Side-chain swaps in a nanobody directed at a KTSC domain-containing protein

The target was a KTSC domain-containing protein from Phyllobacteriaceae, or possibly one domain of it. The site was an arginine-rich surface of strands and adjoining loops, with some hydrophobic and acidic side chains. All structures and binding effects described here were computed, not measured.

Target sequence: MKRVLLAFFLSLLAAKAQAISRYDTKDMSCGQVQSAIEREGAVILRYRSPRDPSALRFDRYVRDRQFCRHNERAETTLVPAADRKACPVRECRPAEPGRRLRLPSRP

Starting nanobody (VHH): DVQLVESGGGLVQPGGSLRLSCAASESIASFILMAWYRQGPGEQRELVAVILSDGDIEYADSVKGRFTISRDNAKNMVYLLMSNLRPEDTAVYYCNRGRNSPWGQGTQVTVSS

Structure prediction before any mutation:
């Protein structure tokens, strides 16, 4: 009885622990955006184009390459924030090795 | 590398419905984000809908209430159910795990009277 109730409560707590944080950059300064990424390692940022409010962006941004897949690199990009249009953050991009294999083959 | 293959596009009349499918070459269960994008003639590719691994969903304003994104992790599929289609929904539709991952060929949706 008590052990069943404890297992039930632990299951409920564990079920809520794993969501990635989501931030709307319209309400954050660039410093706040960058601090959230630094603190958490990876976040989802939501923002809209100033010229087209229906142009939604909802993407994952990372502190560094440790938060990317094995075959990816962390590359700087820009997102809008409340205090500036171009806030530098990083996102994962694939490495494309296929073309490099052709260039070094010389007799 | 994850390969994504879109299907289910076609020619439909205004007010019609289509269901787009996205088949993944590896398990999507670990992907934080899956999304549909579209690109109309002479336009930039735009986000249409996104579904997170925790089930949270977001839509572009132009499709909210008409489109439904879903995912089936057991089948490695992502879907976009499009209802009440309009000519301005005409585009090539792409699925992806984020806009910086490699793109598939997409599937053409044409809505004409």
């Amino acid at each position: 009885m008590k052990r069943v109730l404890l297992a039930f409560f632990l299951s409920l707590l564990a079920a809520k622990a794993q969501a990635i944080s989501r931030y709307d950059t319209k309400d954050m300064s660039c410093g706040q955006v960058q601090s959230a990424i630094e603190r958490e390692g990876a976040v989802i940022l939501r923002y809209r184009s100033p010229r087209d409010p229906s142009a939604l962006r909802f993407d994952r941004y990372v502190r560094d390459r440790q938060f990317c897949r094995h075959n990816e690199r962390a590359e700087t990009t820009l997102v809008p924030a409340a205090d500036r249009k171009a806030c530098p953050v990083r996102e994962c991009r694939p490495a494309e090795p296929g073309r490099r294999l052709r260039l070094p083959s010389r007799p | 590398d994850v390969q994504l293959v879109e299907s289910g596009g076609g020619l439909v009349q205004p007010g019609g419905s289509l269901r787009l499918s996205c088949a993944a070459s590896e398990s999507i269960a670990s992907f934080i984000l899956m999304a549909w994008y579209r690109q109309g003639p002479g336009e930039q590719r735009e986000l249409v809908a996104v579904i997170l691994s925790d089930g949270d969903i977001e839509y572009a304003d132009s499709v909210k209430g008409r489109f439904t994104i879903s995912r089936d992790n057991a089948k490695n599929m992502v879907y976009l159910l499009m209802s009440n289609l309009r000519p301005e929904d005409t585009a090539v539709y792409y699925c992806n795990r984020g806009r910086n991952s490699p793109w598939g060929q997409g599937t053409q949706v044409t809505v004409s009277s």

Residues are numbered sequentially along each chain, not by an antibody scheme. In the starting model, binder L33, V50 and L52 gathered around target F58, while binder D56, E58 and D61 paired with target R22, R46 and R48, respectively. Each variant was compared with the parent sequence, meaning the best design up to that point. All swaps were in the binder.

Variant 1. This variant combined M34→V, L52→F and S101→G. L52, in CDR2, lay against target R22, I44 and F58, whereas M34 and S101 had no steady target contact. The result was a large predicted loss, and the parent sequence was kept. No reliable complex was obtained, so the contacts could not explain the loss or assign it to one swap.

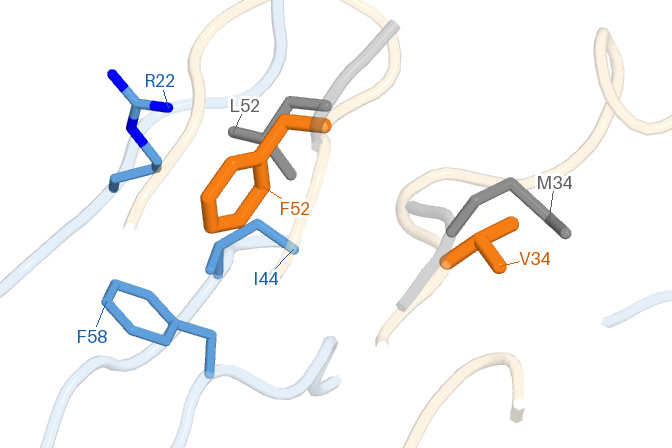
L52→F and M34→V are shown with target R22, I44 and F58, with old side chains gray, new ones orange and target residues blue, as in all close-ups. Throughout, dashed lines are the polar contacts of just the one model drawn; the description keeps to bonds found in a majority of the models.

Variant 2. The swaps were L33→G, D56→I and G98→W. L33 in CDR1 rested on target F58, D56 in CDR2 formed a salt bridge with target R22, and G98 in CDR3 grazed target D59. The variant was predicted to bind far worse and was dropped. Its placement was uncertain. Removing the leucine side chain may have uncovered F58, or tryptophan may not have fitted where glycine had been.

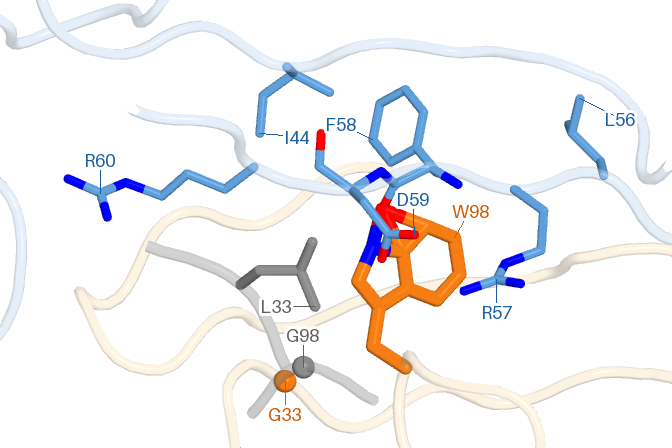
G98→W and L33→G are shown with target I44 and the stretch from L56 to R60.

Variant 3. Here I32→T accompanied D56→S and S101→G. I32 in CDR1 contacted target I20 and R60, D56 paired with target R22, and S101 had no steady partner. This variant outperformed the parent sequence in silico and replaced it, carrying all three swaps forward. T32 kept both contacts, S56 only brushed R22, and G101 remained unengaged. The salt bridge from position 56 thus appeared dispensable. A smaller, more polar residue at 32 may have suited the mixed isoleucine and arginine surface, although no swap was isolated.

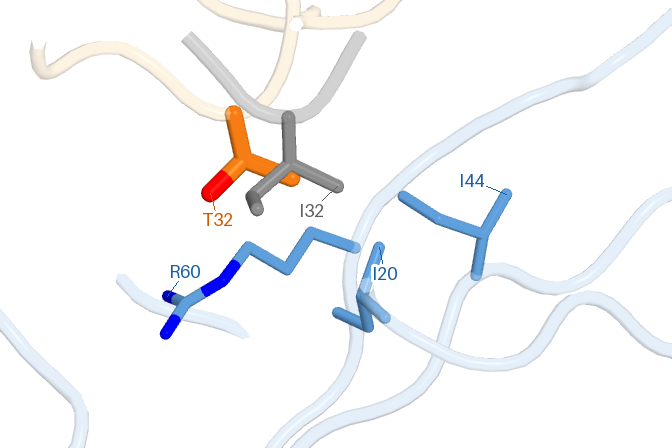
I32→T is shown with target I20, I44 and R60.

Variant 4. The swaps E26→D, R97→N and N100→Q altered polar contacts. E26 in CDR1 formed a salt bridge with target R69. In CDR3, R97 paired with target E72 while lying near the like-charged R69, and N100 hydrogen-bonded to target E91 and R93. Together the swaps were predicted to weaken binding greatly, and none was kept. The complex could not be modelled reliably. Neutralizing R97, or changing the reach of the other two side chains, may have broken pairings that depended on precise geometry.

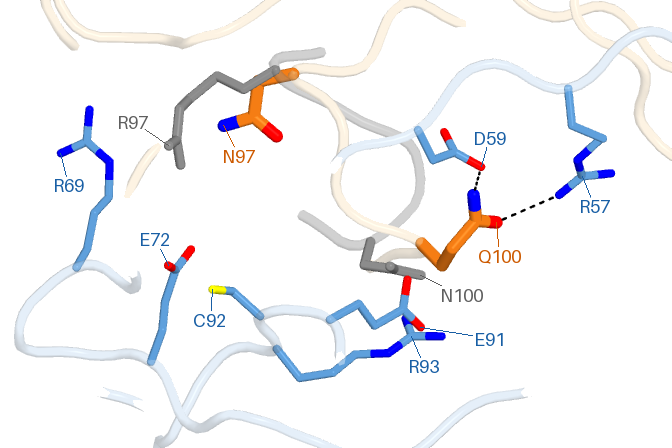
N100→Q and R97→N are shown with target residues including R69, E72, E91 and R93.

Variant 5. This variant carried E58→Q, R99→Y and P102→V. Binder E58 paired with target R46 and leaned on target F58. Binder R99 lay along target D59 and the like-charged R57, and P102 lightly touched target P94. A large predicted loss followed, leaving the parent sequence unchanged. With no dependable placement, the cause was unclear. Any relief of repulsion from R57 may have been outweighed by lost charge pairing or by a change in CDR3 shape without its proline.

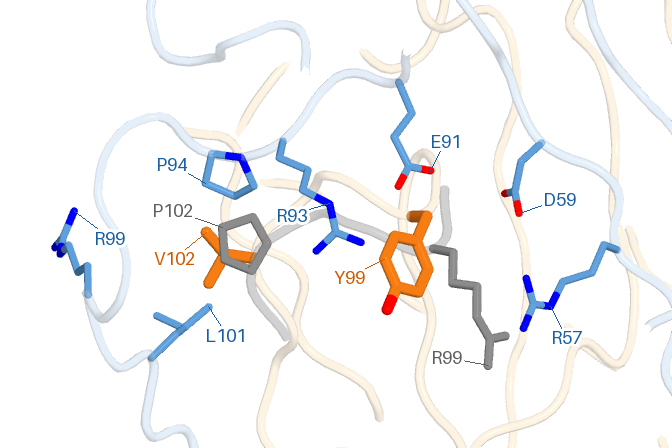
R99→Y and P102→V, laid onto the parent's pose, are shown with target residues including R57, D59 and P94.

Variant 6. The next swaps were L33→R, L52→V and D54→Y. Both leucines contacted target F58, L52 also met target R22 and I44, and D54 in CDR2 rested against target A19. The variant underperformed badly in silico and was discarded. No trustworthy complex emerged. Arginine at 33 would have brought positive charge to a hydrophobic patch surrounded by arginines, and valine at 52 may have been too short to cover that patch.

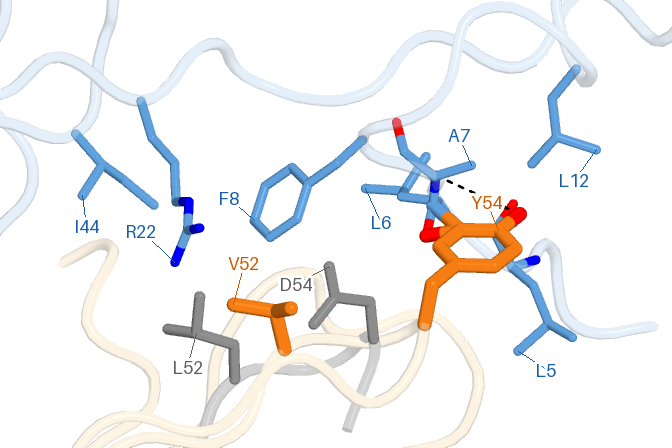
D54→Y and L52→V are shown with target residues including F8, L12, R22 and I44.

Variant 7. L52→Q was paired with N100→R. L52 covered target R22, I44 and F58, and N100 hydrogen-bonded to target E91 and R93. The pair was predicted to bind much more weakly and was not retained. Its position on the target was unresolved. A polar amide probably suited I44 and F58 poorly, while arginine at 100 could have been repelled by R93 despite the neighboring glutamate.

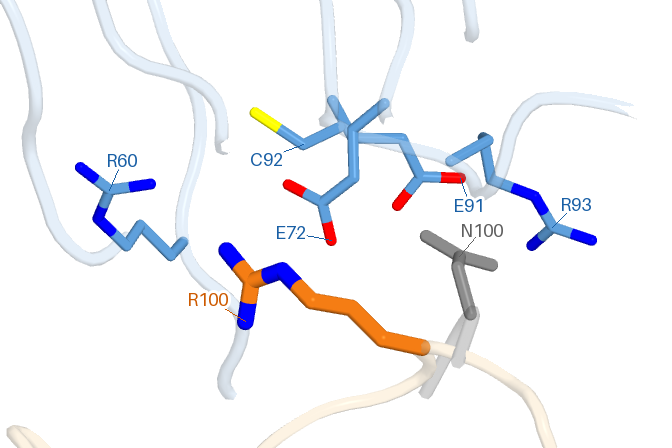
N100→R is shown with target R60, E72, E91, C92 and R93.

Variant 8. The swaps were F31→M in CDR1 and D54→S in CDR2. F31 skimmed target R69, and D54 contacted target A19. Predicted binding was essentially unchanged, so the parent sequence stayed. M31 had no steady contact, and S54 only grazed A19. The binder shifted, and target R22 gained a salt bridge with binder E58 while losing contact with L52. Either the original contacts contributed little in this background or the rearrangement compensated for them.

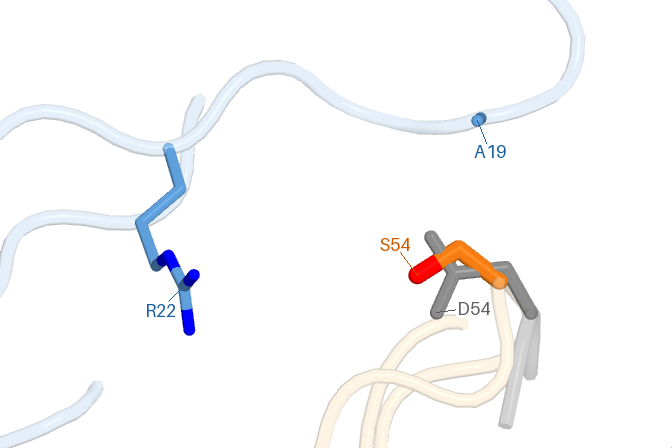
D54→S is shown with target A19 and R22.

Variant 9. V50→F and E58→D both changed CDR2 residues that touched target F58, and binder E58 also formed a salt bridge with target R46. The variant was predicted to bind far worse and was set aside. Modelling gave no dependable arrangement of the chains. Phenylalanine may have crowded a space that valine already filled, and the shorter aspartate may have reached its partners less easily.

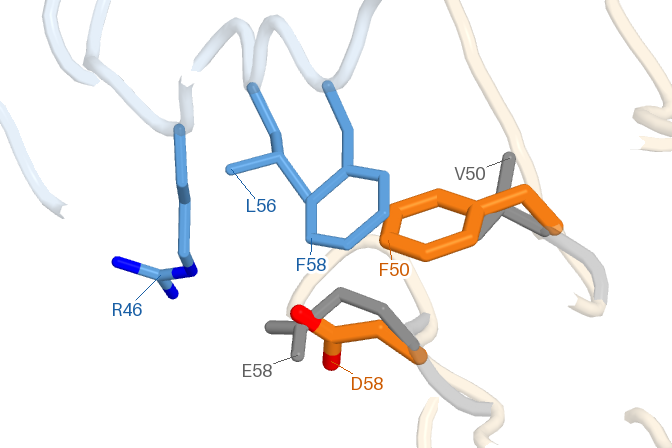
V50→F and E58→D, laid onto the parent's pose, are shown with target R46, L56 and F58.

Variant 10. This variant combined E26→S with V50→W. E26 paired with target R69, and V50 sat against target F58. The outcome was a large predicted loss, and neither swap was kept. The binding mode was uncertain. Both aromatic replacements at 50 had now accompanied large losses, suggesting limited room beside F58, though serine at 26 also removed the charge facing R69.

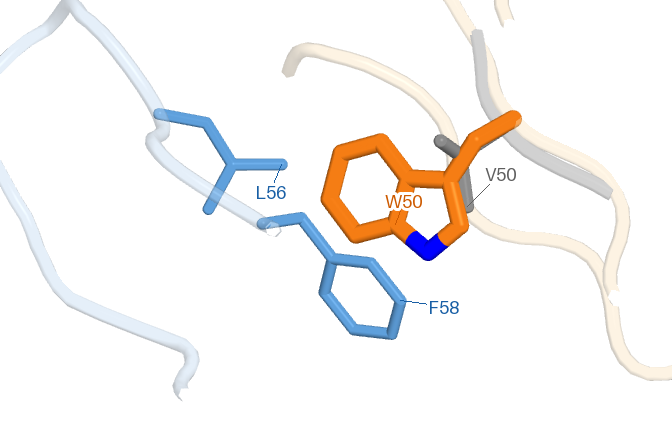
V50→W, laid onto the parent's pose, is shown with target L56 and F58.

Variant 11. The swaps were E26→D, R97→Y and P102→S. Binder E26 and R97 formed salt bridges with target R69 and E72, respectively, and P102 brushed target P94. The variant was predicted to bind worse and was not adopted. In a shifted complex, D26 still paired with R69, but Y97 only grazed E72 and P94, and S102 had no steady contact. Binder S30 gained a hydrogen bond to R69, and binder E58 a salt bridge with target R22. These additions apparently did not offset the changes in CDR3.

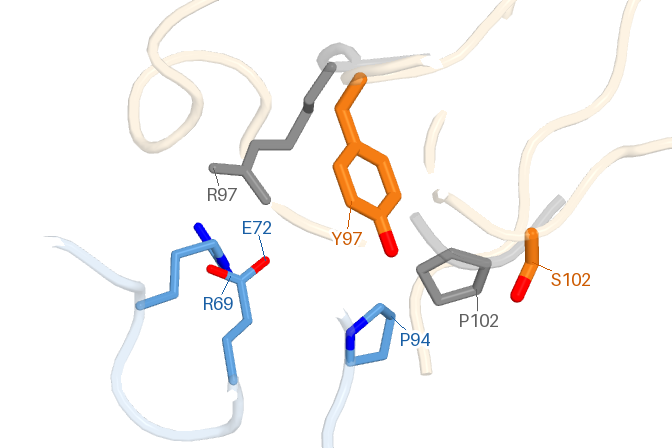
R97→Y and P102→S are shown with target R69, E72 and P94.

Variant 12. T32→A was made together with D54→E. T32 contacted target I20 and R60, and D54 touched target A19. The swaps were predicted to strengthen binding, and both entered the parent sequence. A32 retained only the R60 contact, and E54 had no steady partner. Binder L33 gained contact with target D59, and target R22 paired with binder E58 while losing L52. Since the swapped residues themselves lost contacts, the gain may have come from the smaller alanine letting neighboring residues settle differently.

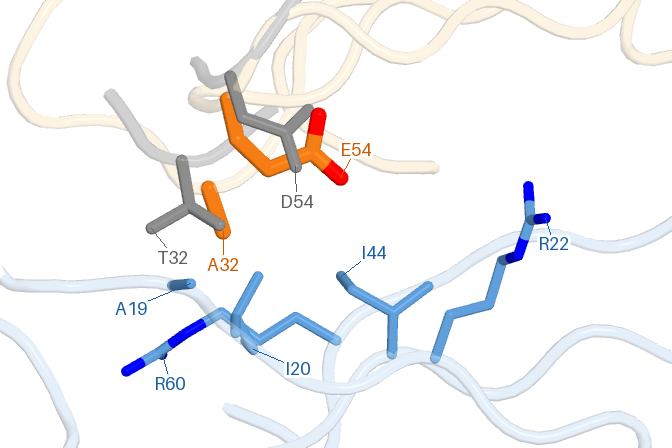
T32→A and D54→E are shown with target A19, I20, R22, I44 and R60.

Variant 13. Consecutive CDR2 positions were changed by L52→F, S53→G and E54→D. L52 now contacted only target F58, S53 skimmed target I20, and E54 was unengaged. The variant was predicted to bind more tightly and became the parent sequence. F52 spanned target R22, I44 and F58, D54 formed a salt bridge with R22, and G53 had no steady contact. Binder A32 gained target I20 and I44, and S56 hydrogen-bonded to R22. Binder L33 lost target D59, and binder E58 lost R22. L52→F had also been part of the large predicted loss in variant 1, so the ring may have needed the flexibility of G53 or the earlier swaps to fit.

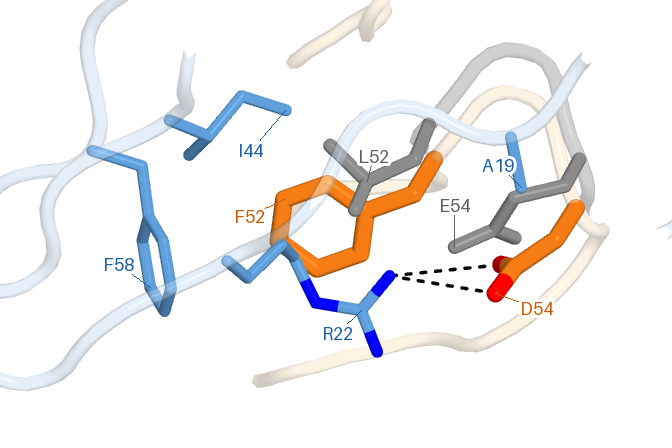
L52→F and E54→D are shown with target A19, R22, I44 and F58.

Variant 14. The swaps were M34→V, S56→K and I57→T. Of the old residues, only S56 had a steady target contact, its hydrogen bond to R22. The result was a predicted gain, and all three swaps passed into the parent sequence. K56 merely brushed R22, while V34 and T57 made no steady contact. The contacts did not explain the gain, which may have arisen within the binder. Every swap from variant 1 was now present, indicating that their effect depended on the surrounding sequence.

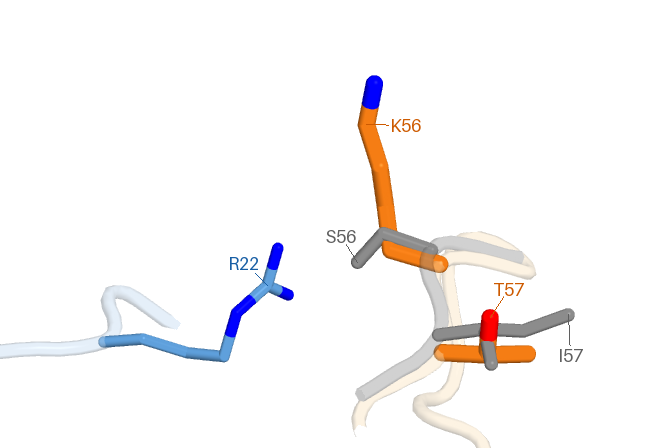
S56→K and I57→T are shown with target R22.

Variant 15. This variant carried A32→V, Y59→V and N100→A. A32 contacted target I20, and Y59 in CDR2 grazed target L56. N100 lay against target E91 and R93 and hydrogen-bonded to E91. The variant was predicted to bind far more weakly and was dropped. V32 touched I20 and R60, V59 still grazed L56, and binder E58 regained its salt bridge with target R46. A100, however, made only glancing contact with target C92, R93 and P94. Losing the asparagine's hydrogen bond and close fit was a plausible cause, consistent with variants 4 and 7, though added bulk at 32 may have contributed.

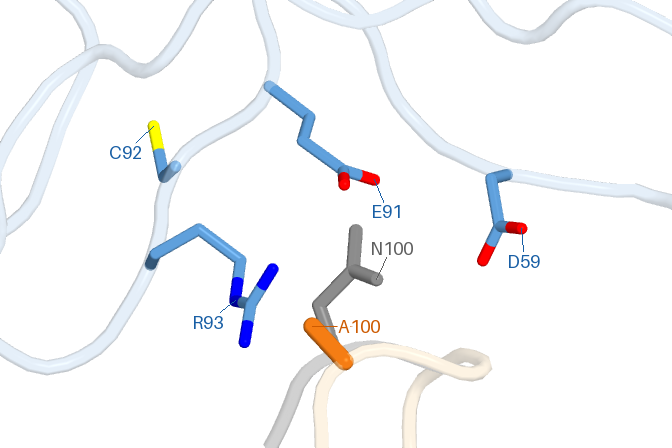
N100→A is shown with target D59, E91, C92 and R93.

Variant 16. A32→I, G53→S and K56→D restored starting residues. A32 touched target I20, G53 had no steady partner, and K56 lightly contacted target R22. The variant strongly underperformed in silico, and the parent sequence stood. No reliable complex was found. As in variant 1, F52 was accompanied by I32, S53 and D56, which suggested that at least one of them was poorly compatible with the ring.

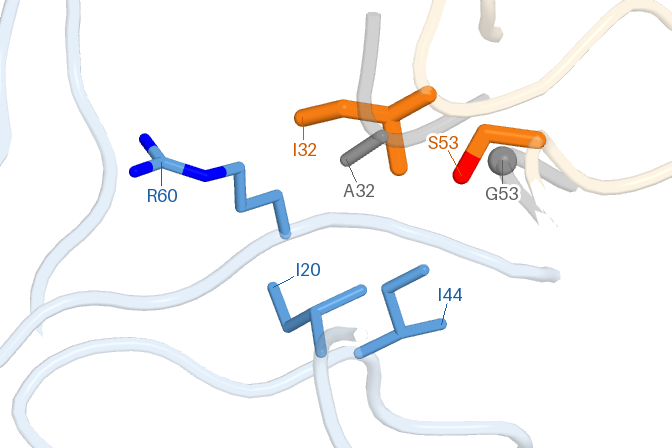
A32→I and G53→S are shown with target I20, I44 and R60.

The best design overall was variant 14, which had a confidently modelled interface and was predicted to bind far better than the starting nanobody. Its net swaps were I32→A, M34→V, L52→F, S53→G, D56→K, I57→T and S101→G.

Final sequence: DVQLVESGGGLVQPGGSLRLSCAASESIASFALVAWYRQGPGEQRELVAVIFGDGKTEYADSVKGRFTISRDNAKNMVYLLMSNLRPEDTAVYYCNRGRNGPWGQGTQVTVSS

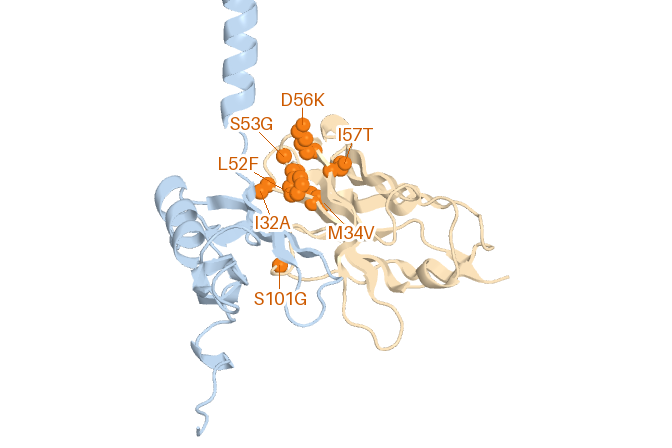
The whole final complex is shown with the target pale blue, the binder pale orange and side chains that differ from the start as orange spheres.

The predictions favored a hydrophobic center around target F58, supplied by binder L33, V50, F52 and framework L47, with binder E58 alongside. L33 and F52 also covered target I44, and L47 met target L56. Phenylalanine at 52 was favored in the company of a small residue at 32, facing target I20, and glycine at 53. Around this center, the preferred design placed acidic side chains opposite target arginines: E26 with R69, D54 with R22 and framework D61 with R48. In CDR3, it kept N100 hydrogen-bonded to target E91 and against R93, and R99 along target R57 with a backbone hydrogen bond to D59. Binder R97 and R99 both remained despite nearby like charges, and position 56 did not need an acid.

The predictions disfavored variants with aromatic residues at 50, glycine or arginine at 33, valine or glutamine at 52, renewed bulk at 32, or replacements for R97, R99 or N100. Because every variant combined swaps, these preferences applied to combinations and remained inferences for any single position.